A minibinder against the GntR-family regulator YhcF

The starting design is a helical minibinder of 66 residues that rests its second, third and fourth helices against a patch of helices and loops on YhcF, a GntR-family DNA-binding transcriptional regulator from Sporosarcina. All structures and outcomes here come from computation, not from experiment.

Target sequence: MLEMDGEKPIYVQIAEWLEREIIDETLKTDAKVYSQYQLAELFNINPATAGKGLTILLDAELIYKKRGLGTFVSADARKKLLAKRKDRTLRRLVHELLDEAKLLGIEEEQLFQLIRAERKERL

Starting binder sequence: SEAERAARIIERKLRAIPESGDEDSPPGLRVIDALVALARQAGVSPAFLRRLKRNHPFFYHKLLRQ

Predicted structure:
Amino acid sequence: MLEMDGEKPIYVQIAEWLEREIIDETLKTDAKVYSQYQLAELFNINPATAGKGLTILLDAELIYKKRGLGTFVSADARKKLLAKRKDRTLRRLVHELLDEAKLLGIEEEQLFQLIRAERKERL
Amino acid sequence: SEAERAARIIERKLRAIPESGDEDSPPGLRVIDALVALARQAGVSPAFLRRLKRNHPFFYHKLLRQ
């Protein structure tokens, strides 16, 4: 196994870093994105590796190329990224809930009843 | 103040650096490294840091890394 203690590949980490730059609006709609060489300088990595990170965002249409000018943030990028993170956050919370329910010996049906009761109280 | 004078110099110099395109290396990297050193020596106000993040995000990240 050549994984570095189970950490994500570098180019995935670059892509996620770029996504955060869009989410926090350091890079706004139509802003010019860092080049693979700027990313290589920032992270002290091979430009080809940084380029793979950019390609992930290109393939997801989060950024777009202007011929000869570089890459730029797509108009719907932040909206798409926030929607993706909302889904991921809910999945993580559900996973943590299921882990705790298992630890406490709470069966699946008991858990559903608890969720229903809590939702009704909040209405 | 020394920080305010340095901020004006840094912003002026950063505006003079051509924007990066698809070229093989970031333009003005030696100048950028010198300006990072100046910023660290003179100090950086929160207001200046916000302007850097908004207007010069590559420099902003260079300054904050290390």

On the binder's fourth helix, Pro57 lies against target Tyr34, Phe58 sits among Tyr34, Gln38, Glu41 and Leu42, His61 hydrogen-bonds to target Glu21 and Tyr34, and Lys62 forms a salt bridge with target Glu41. On the second helix, Pro26 meets target Tyr37 and Gln38, while Leu29 and Asp33 lie by target Glu41. Every mutation is made in the binder, starting from the best design so far, called the incumbent.

The p.Pro26Arg, p.Phe58Leu mutant is predicted to bind far worse than the starting design. It has no reliable bound arrangement, so its contacts are unknown. Both original residues touch target Gln38, and either the long, charged arginine or the loss of the aromatic ring could be responsible.

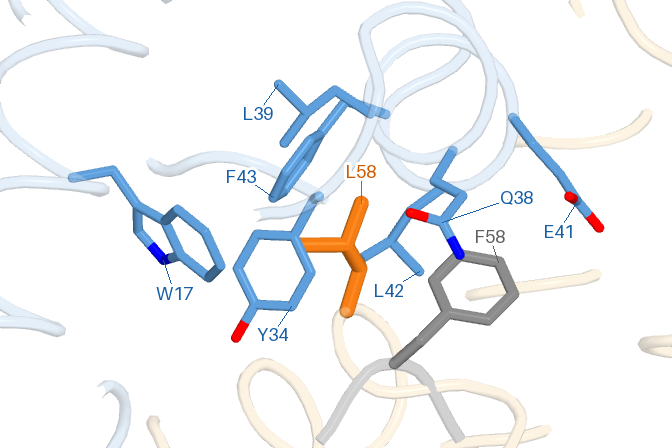
The p.Phe58Leu site with target Tyr34, Gln38, Glu41 and Leu42, showing the old side chain in gray, the new in orange and target residues in blue. Dashes in these pictures mark polar contacts in a single prediction; the discussion ignores those that don't recur across predictions.

The computed effect of p.Ser25Thr is neutral, and the incumbent stays. This loop residue only grazes target Tyr37 in either form, so the added methyl group seems to find little to do.

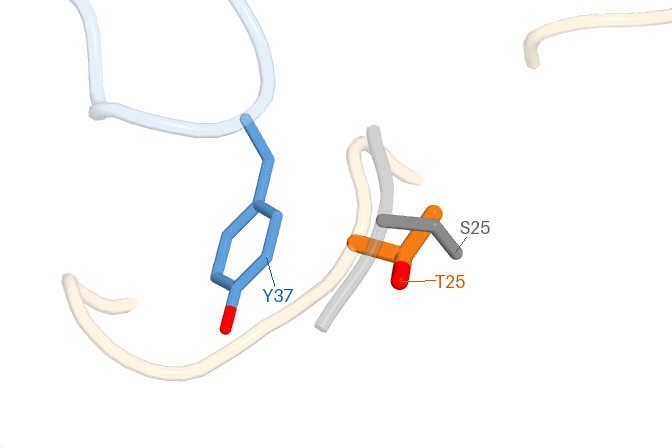
The p.Ser25Thr site beside target Tyr37.

For p.Leu29Phe, predicted binding is stronger than the incumbent's. Leucine reaches only target Glu41 from the second helix, whereas phenylalanine also covers Tyr37 and Gln38, suggesting that a broad ring suits this helical surface. Binder Glu23 gains a salt bridge to target Lys32, and binder Asp24 a hydrogen bond to target Ser35. In exchange, binder Ser20 loses its backbone hydrogen bond to Lys32, and Pro26 its packing. This mutant becomes the incumbent.

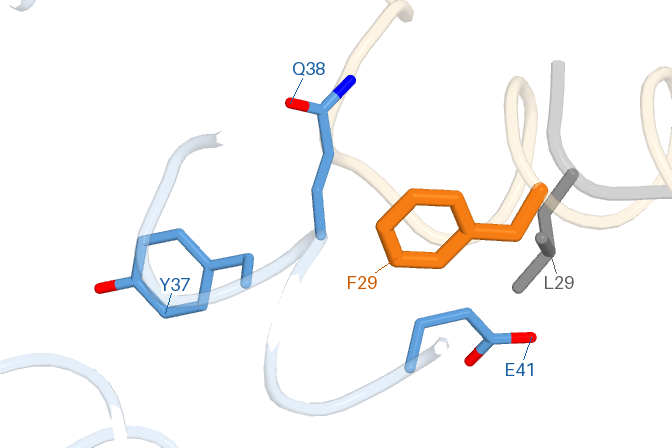
The p.Leu29Phe site with target Tyr37, Gln38 and Glu41.

The p.Glu23Asp, p.Phe29Met mutant is expected to bind far worse. The shorter loop aspartate loses the salt bridge to target Lys32, and the flexible methionine keeps only target Glu41. The hydrogen bond to target Ser35 also goes. Gains elsewhere, including a salt bridge from binder Lys53 to target Asp24, apparently do not compensate.

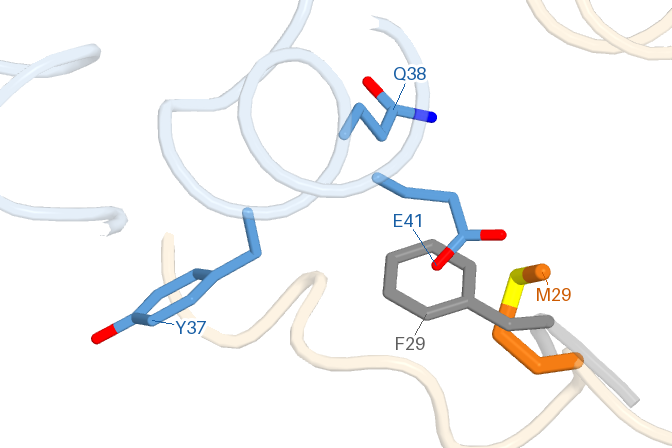
The p.Phe29Met site with target Tyr37, Gln38 and Glu41.

The modelled effect of p.Phe29Leu with p.Phe58Tyr is strongly detrimental. Leu29 makes no lasting contact, and Tyr58 keeps target Tyr34 and Gln38 but leaves Glu41. The binder loop's bonds to target Lys32 and Ser35 disappear. Any cost of the new hydroxyl cannot be separated from that of removing the ring at position 29.

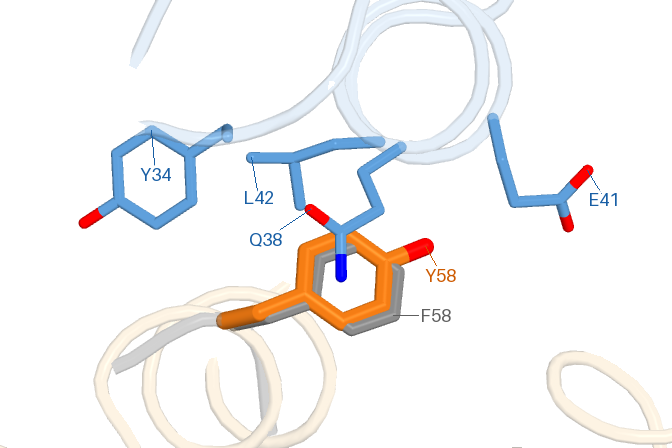
The p.Phe58Tyr site with target Tyr34, Gln38, Glu41 and Leu42.

For p.Glu23Asp with p.Arg65Glu, predicted binding is much weaker than the incumbent's. No dependable complex emerges. Arg65, in the binder's tail, normally lies on target Leu42 and Phe43, and a shorter, acidic side chain may cover that nonpolar surface poorly, though the loop mutation may also contribute.

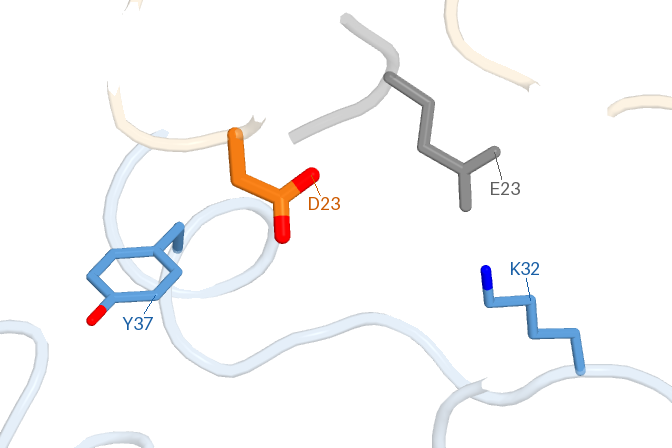
The p.Glu23Asp mutation laid onto the earlier design's pose, with target Lys32 and Tyr37.

The p.Glu23Gln, p.Arg65Tyr mutant is predicted to bind far worse. Tyr65 stays on target Phe43 and hydrogen-bonds to Trp17, but gives up Leu42. Neutral Gln23 cannot form the salt bridge to target Lys32, and binder Phe29 slips off target Tyr37. A new hydrogen bond need not improve the whole interface.

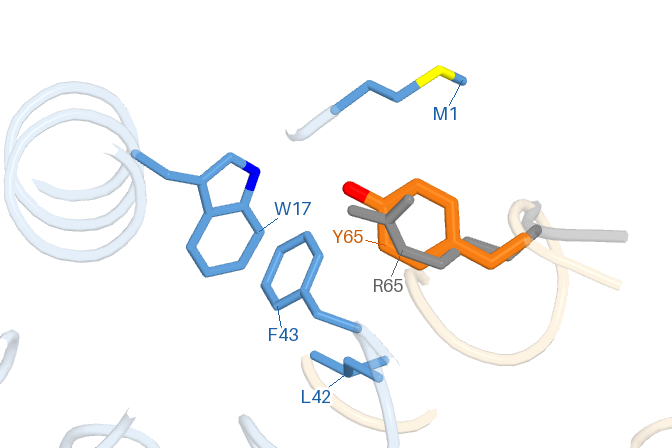
The p.Arg65Tyr site with target Trp17, Leu42 and Phe43.

The computed effect of p.Phe29Asn with p.Pro57Met is severely unfavorable. The binder's placement becomes uncertain. A small amide replaces the ring spanning target Tyr37, Gln38 and Glu41, and a flexible chain replaces the rigid proline on target Tyr34, so both patches may suffer.

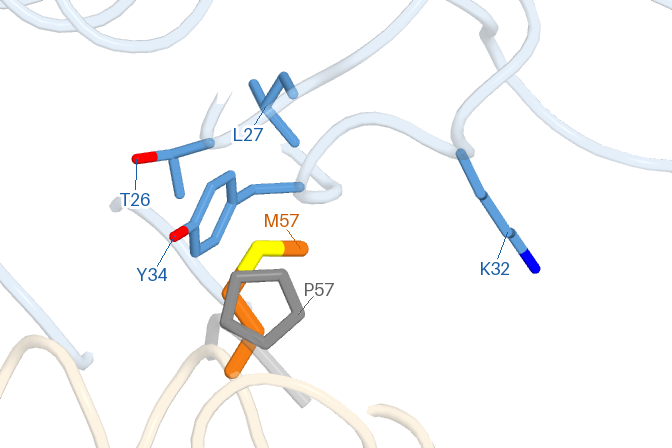
The p.Pro57Met site with target Thr26, Leu27, Lys32 and Tyr34.

For p.Phe29Ile, modelled binding is weaker than the incumbent's. Isoleucine retains only target Glu41, and the binder shifts, regaining its Ser20 backbone bond but losing the loop's bonds to target Lys32 and Ser35. This single mutation suggests that hydrophobicity without the ring's reach is not enough.

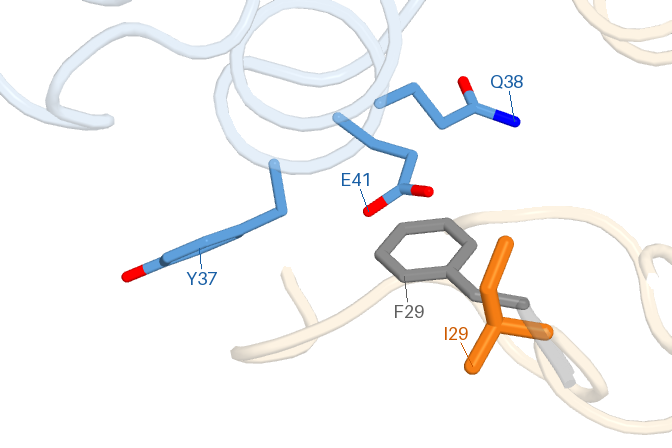
The p.Phe29Ile site with target Tyr37, Gln38 and Glu41.

The p.Pro18Glu, p.Arg65Gln mutant is expected to bind better. Gln65 leaves target Phe43 but stays against Leu42 and hydrogen-bonds to its backbone, a natural partner for an amide. Position 18, in the binder's first helix, has no persistent target contact in either form. The new bond is a plausible cause, although an indirect effect of Glu18 remains possible. Both mutations are carried forward.

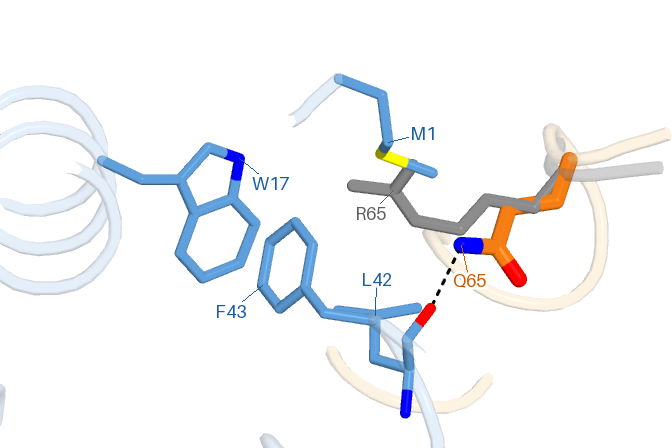
The p.Arg65Gln site with target Trp17, Leu42 and Phe43.

The predicted effect of p.Lys62Glu is strongly detrimental. The mutant finds no convincing way to sit on the target. Lysine pairs with target Glu41 and lies along Leu42, so reversing its charge probably turns an attraction into repulsion.

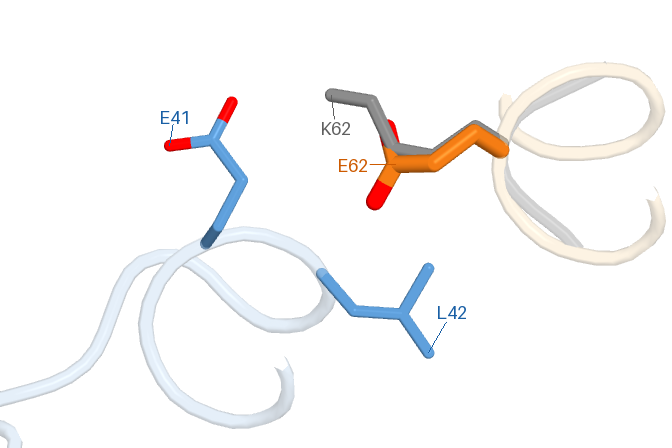
The p.Lys62Glu mutation laid onto the earlier design's pose, with target Glu41 and Leu42.

For p.Phe29Ile with p.Pro57Gly, computed binding is much weaker than the incumbent's. Ile29 merely brushes target Glu41, and Gly57, lacking a side chain, hardly reaches target Tyr34. Binder Asp24 also withdraws from target Ser35 and Gln38. Thinner packing across these sites is the likely explanation.

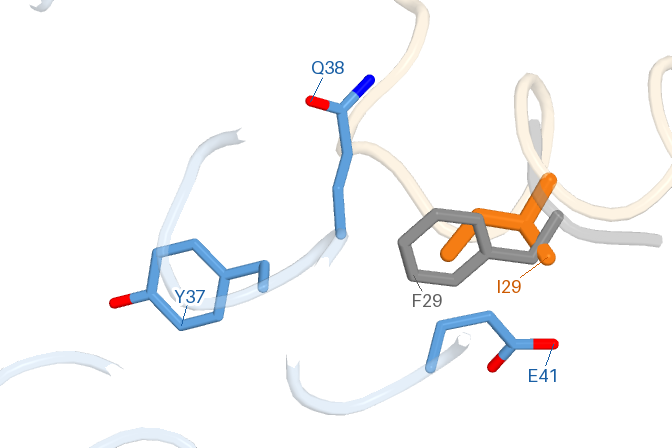
The p.Phe29Ile site beside target Tyr37, Gln38 and Glu41.

The p.Phe29Asp, p.Lys62Arg mutant is predicted to bind far worse. Its bound position is unresolved. Arginine preserves the positive charge, whereas aspartate removes the ring and would put an acid near target Glu41. That makes Asp29 the likelier culprit, without clearing Arg62.

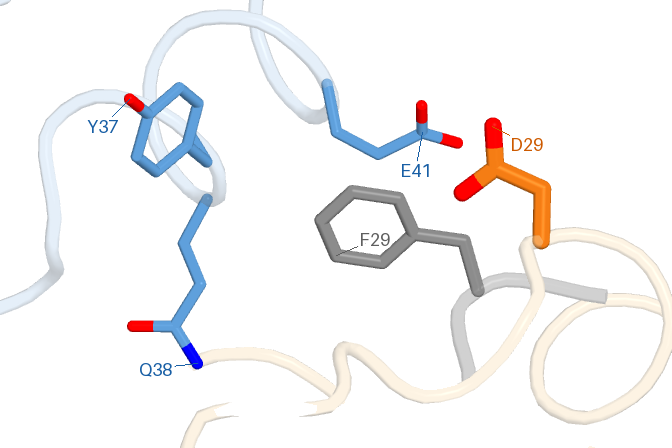
The p.Phe29Asp mutation laid onto the earlier design's pose, with target Tyr37, Gln38 and Glu41.

The modelled effect of p.Phe58Met with p.Gln65Val is highly unfavorable. Methionine keeps the ring's partners and adds target Leu42, but valine has no polar side chain for the Leu42 backbone and loses contact. Binder Phe29 also leaves target Tyr37, while binder Glu23 gains a backbone hydrogen bond with target Gln38. Either mutation could account for the decline.

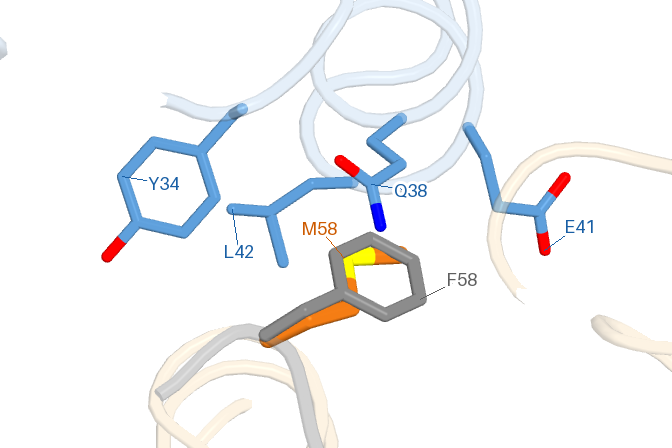
The p.Phe58Met site with target Tyr34, Gln38, Glu41 and Leu42.

For p.Glu23Ala with p.Lys62Pro, expected binding is far below the incumbent's. No trustworthy complex is obtained. The mutations remove the charges that pair with target Lys32 and Glu41, and proline may also distort the binder's fourth helix.

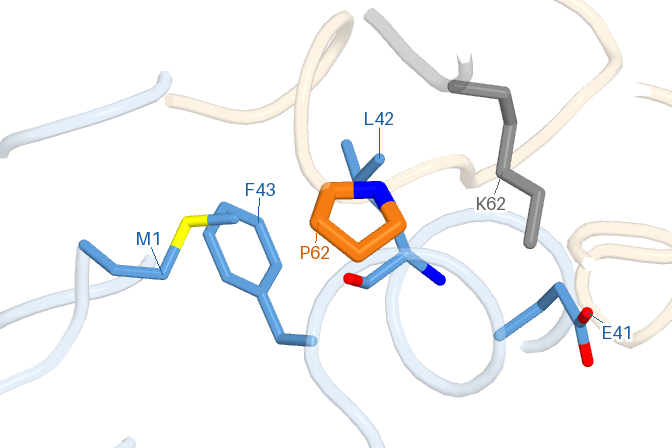
The p.Lys62Pro mutation laid onto the earlier design's pose, with target Glu41, Leu42 and Phe43.

The p.Glu23Thr, p.Lys62Tyr mutant is computed to bind far worse. Tyr62 still lies on target Glu41 and Leu42, but offers a hydrogen bond in place of the salt bridge. Thr23 abandons target Lys32 and only skims Gln38, while binder Asp24 and Phe29 lose packing. The neutral replacements appear unable to make up for these losses.

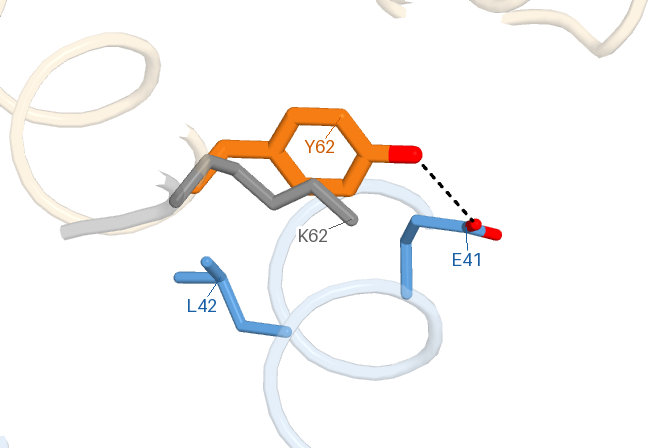
The p.Lys62Tyr site with target Glu41 and Leu42.

The predicted effect of p.Gln41Glu with p.Phe58Leu is strongly detrimental. Binder position 41 makes no stable target contact before or after, and Leu58 keeps target Tyr34 and Gln38 while exchanging target Glu41 for Leu42. The contacts do not explain so large a drop, though leucine may fill the site less fully.

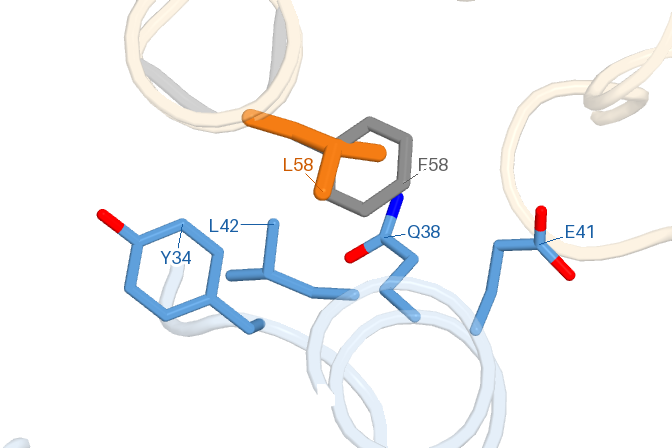
The p.Phe58Leu site with target Tyr34, Gln38, Glu41 and Leu42.

For p.Asp33Val with p.Phe58Met, modelled binding is much weaker than the incumbent's. The binder cannot be placed reliably. Removing its Asp33 should ease repulsion from target Glu41, but valine's poor fit to helices or the loss of the Phe58 ring may outweigh any benefit.

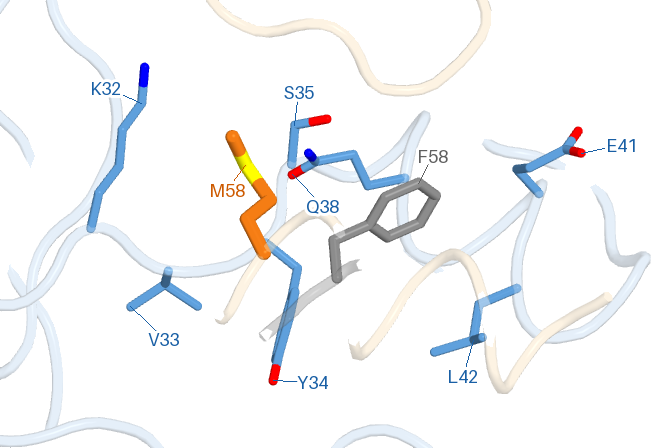
The p.Phe58Met mutation laid onto the earlier design's pose, with target Tyr34, Gln38, Glu41 and Leu42.

The p.Glu23Asp, p.Pro27Glu mutant is predicted to bind better. Asp23 trades the salt bridge with target Lys32 for backbone and side-chain hydrogen bonding with target Gln38, and binder Pro57 gains contact with target Leu27. Binder position 27 has no lasting target contact in either form, but replacing its proline may let the preceding loop settle differently. Since Asp23 also occurs in much poorer mutants, its value may depend on the accompanying mutation. Both changes are kept.

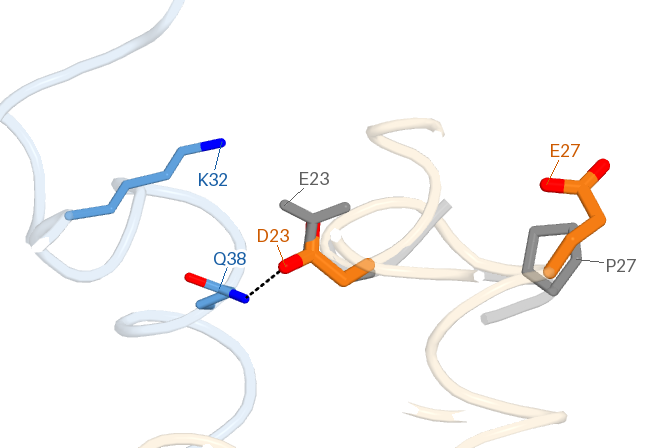
The p.Glu23Asp and p.Pro27Glu sites with target Lys32 and Gln38.

The best design overall carries p.Pro18Glu, p.Glu23Asp, p.Pro27Glu, p.Leu29Phe and p.Arg65Gln. Its interface is modelled with confidence, and it is predicted to bind far better than the starting design.

Final binder sequence: SEAERAARIIERKLRAIEESGDDDSPEGFRVIDALVALARQAGVSPAFLRRLKRNHPFFYHKLLQQ

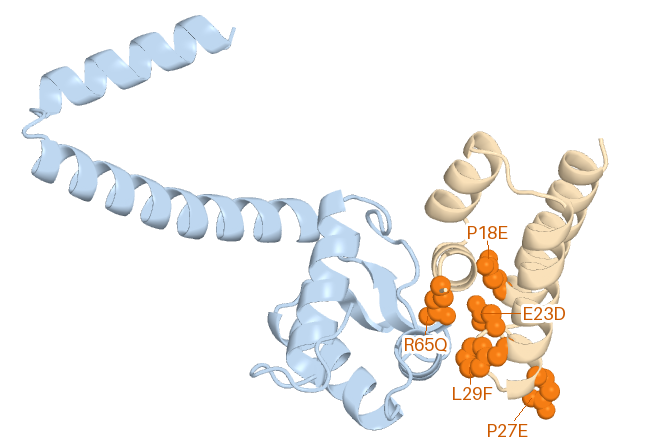
The whole final complex, with the target pale blue, the binder pale orange and side chains that differ from the start as orange spheres.

The predictions favor a binder that covers target Tyr34, Tyr37, Gln38, Glu41 and Leu42 with phenylalanines at positions 29 and 58, and answers target Glu41 with lysine at 62. Single mutations support Phe29 and Lys62 directly. The case for Phe58 is less direct, since all its replacements fare badly but each has a companion mutation. Binder Pro57 on target Leu27 and Tyr34, and binder His61 among target Trp17, Glu21, Tyr34 and Leu42, complete the core, although His61 is never varied.

At the edges, the predictions favor compact hydrogen-bonding side chains: binder Asp23 and Asp24 facing target Gln38 and Ser35, and binder Gln65 reaching the backbone of target Leu42. The gains with Asp23 and Gln65 are seen only alongside binder Glu27 and Glu18, respectively. The predictions argue against aliphatic or small polar residues at binder position 29 and an acid at 62 and, less certainly, against any other replacement of Lys62 or the loss of Pro57 or Phe58.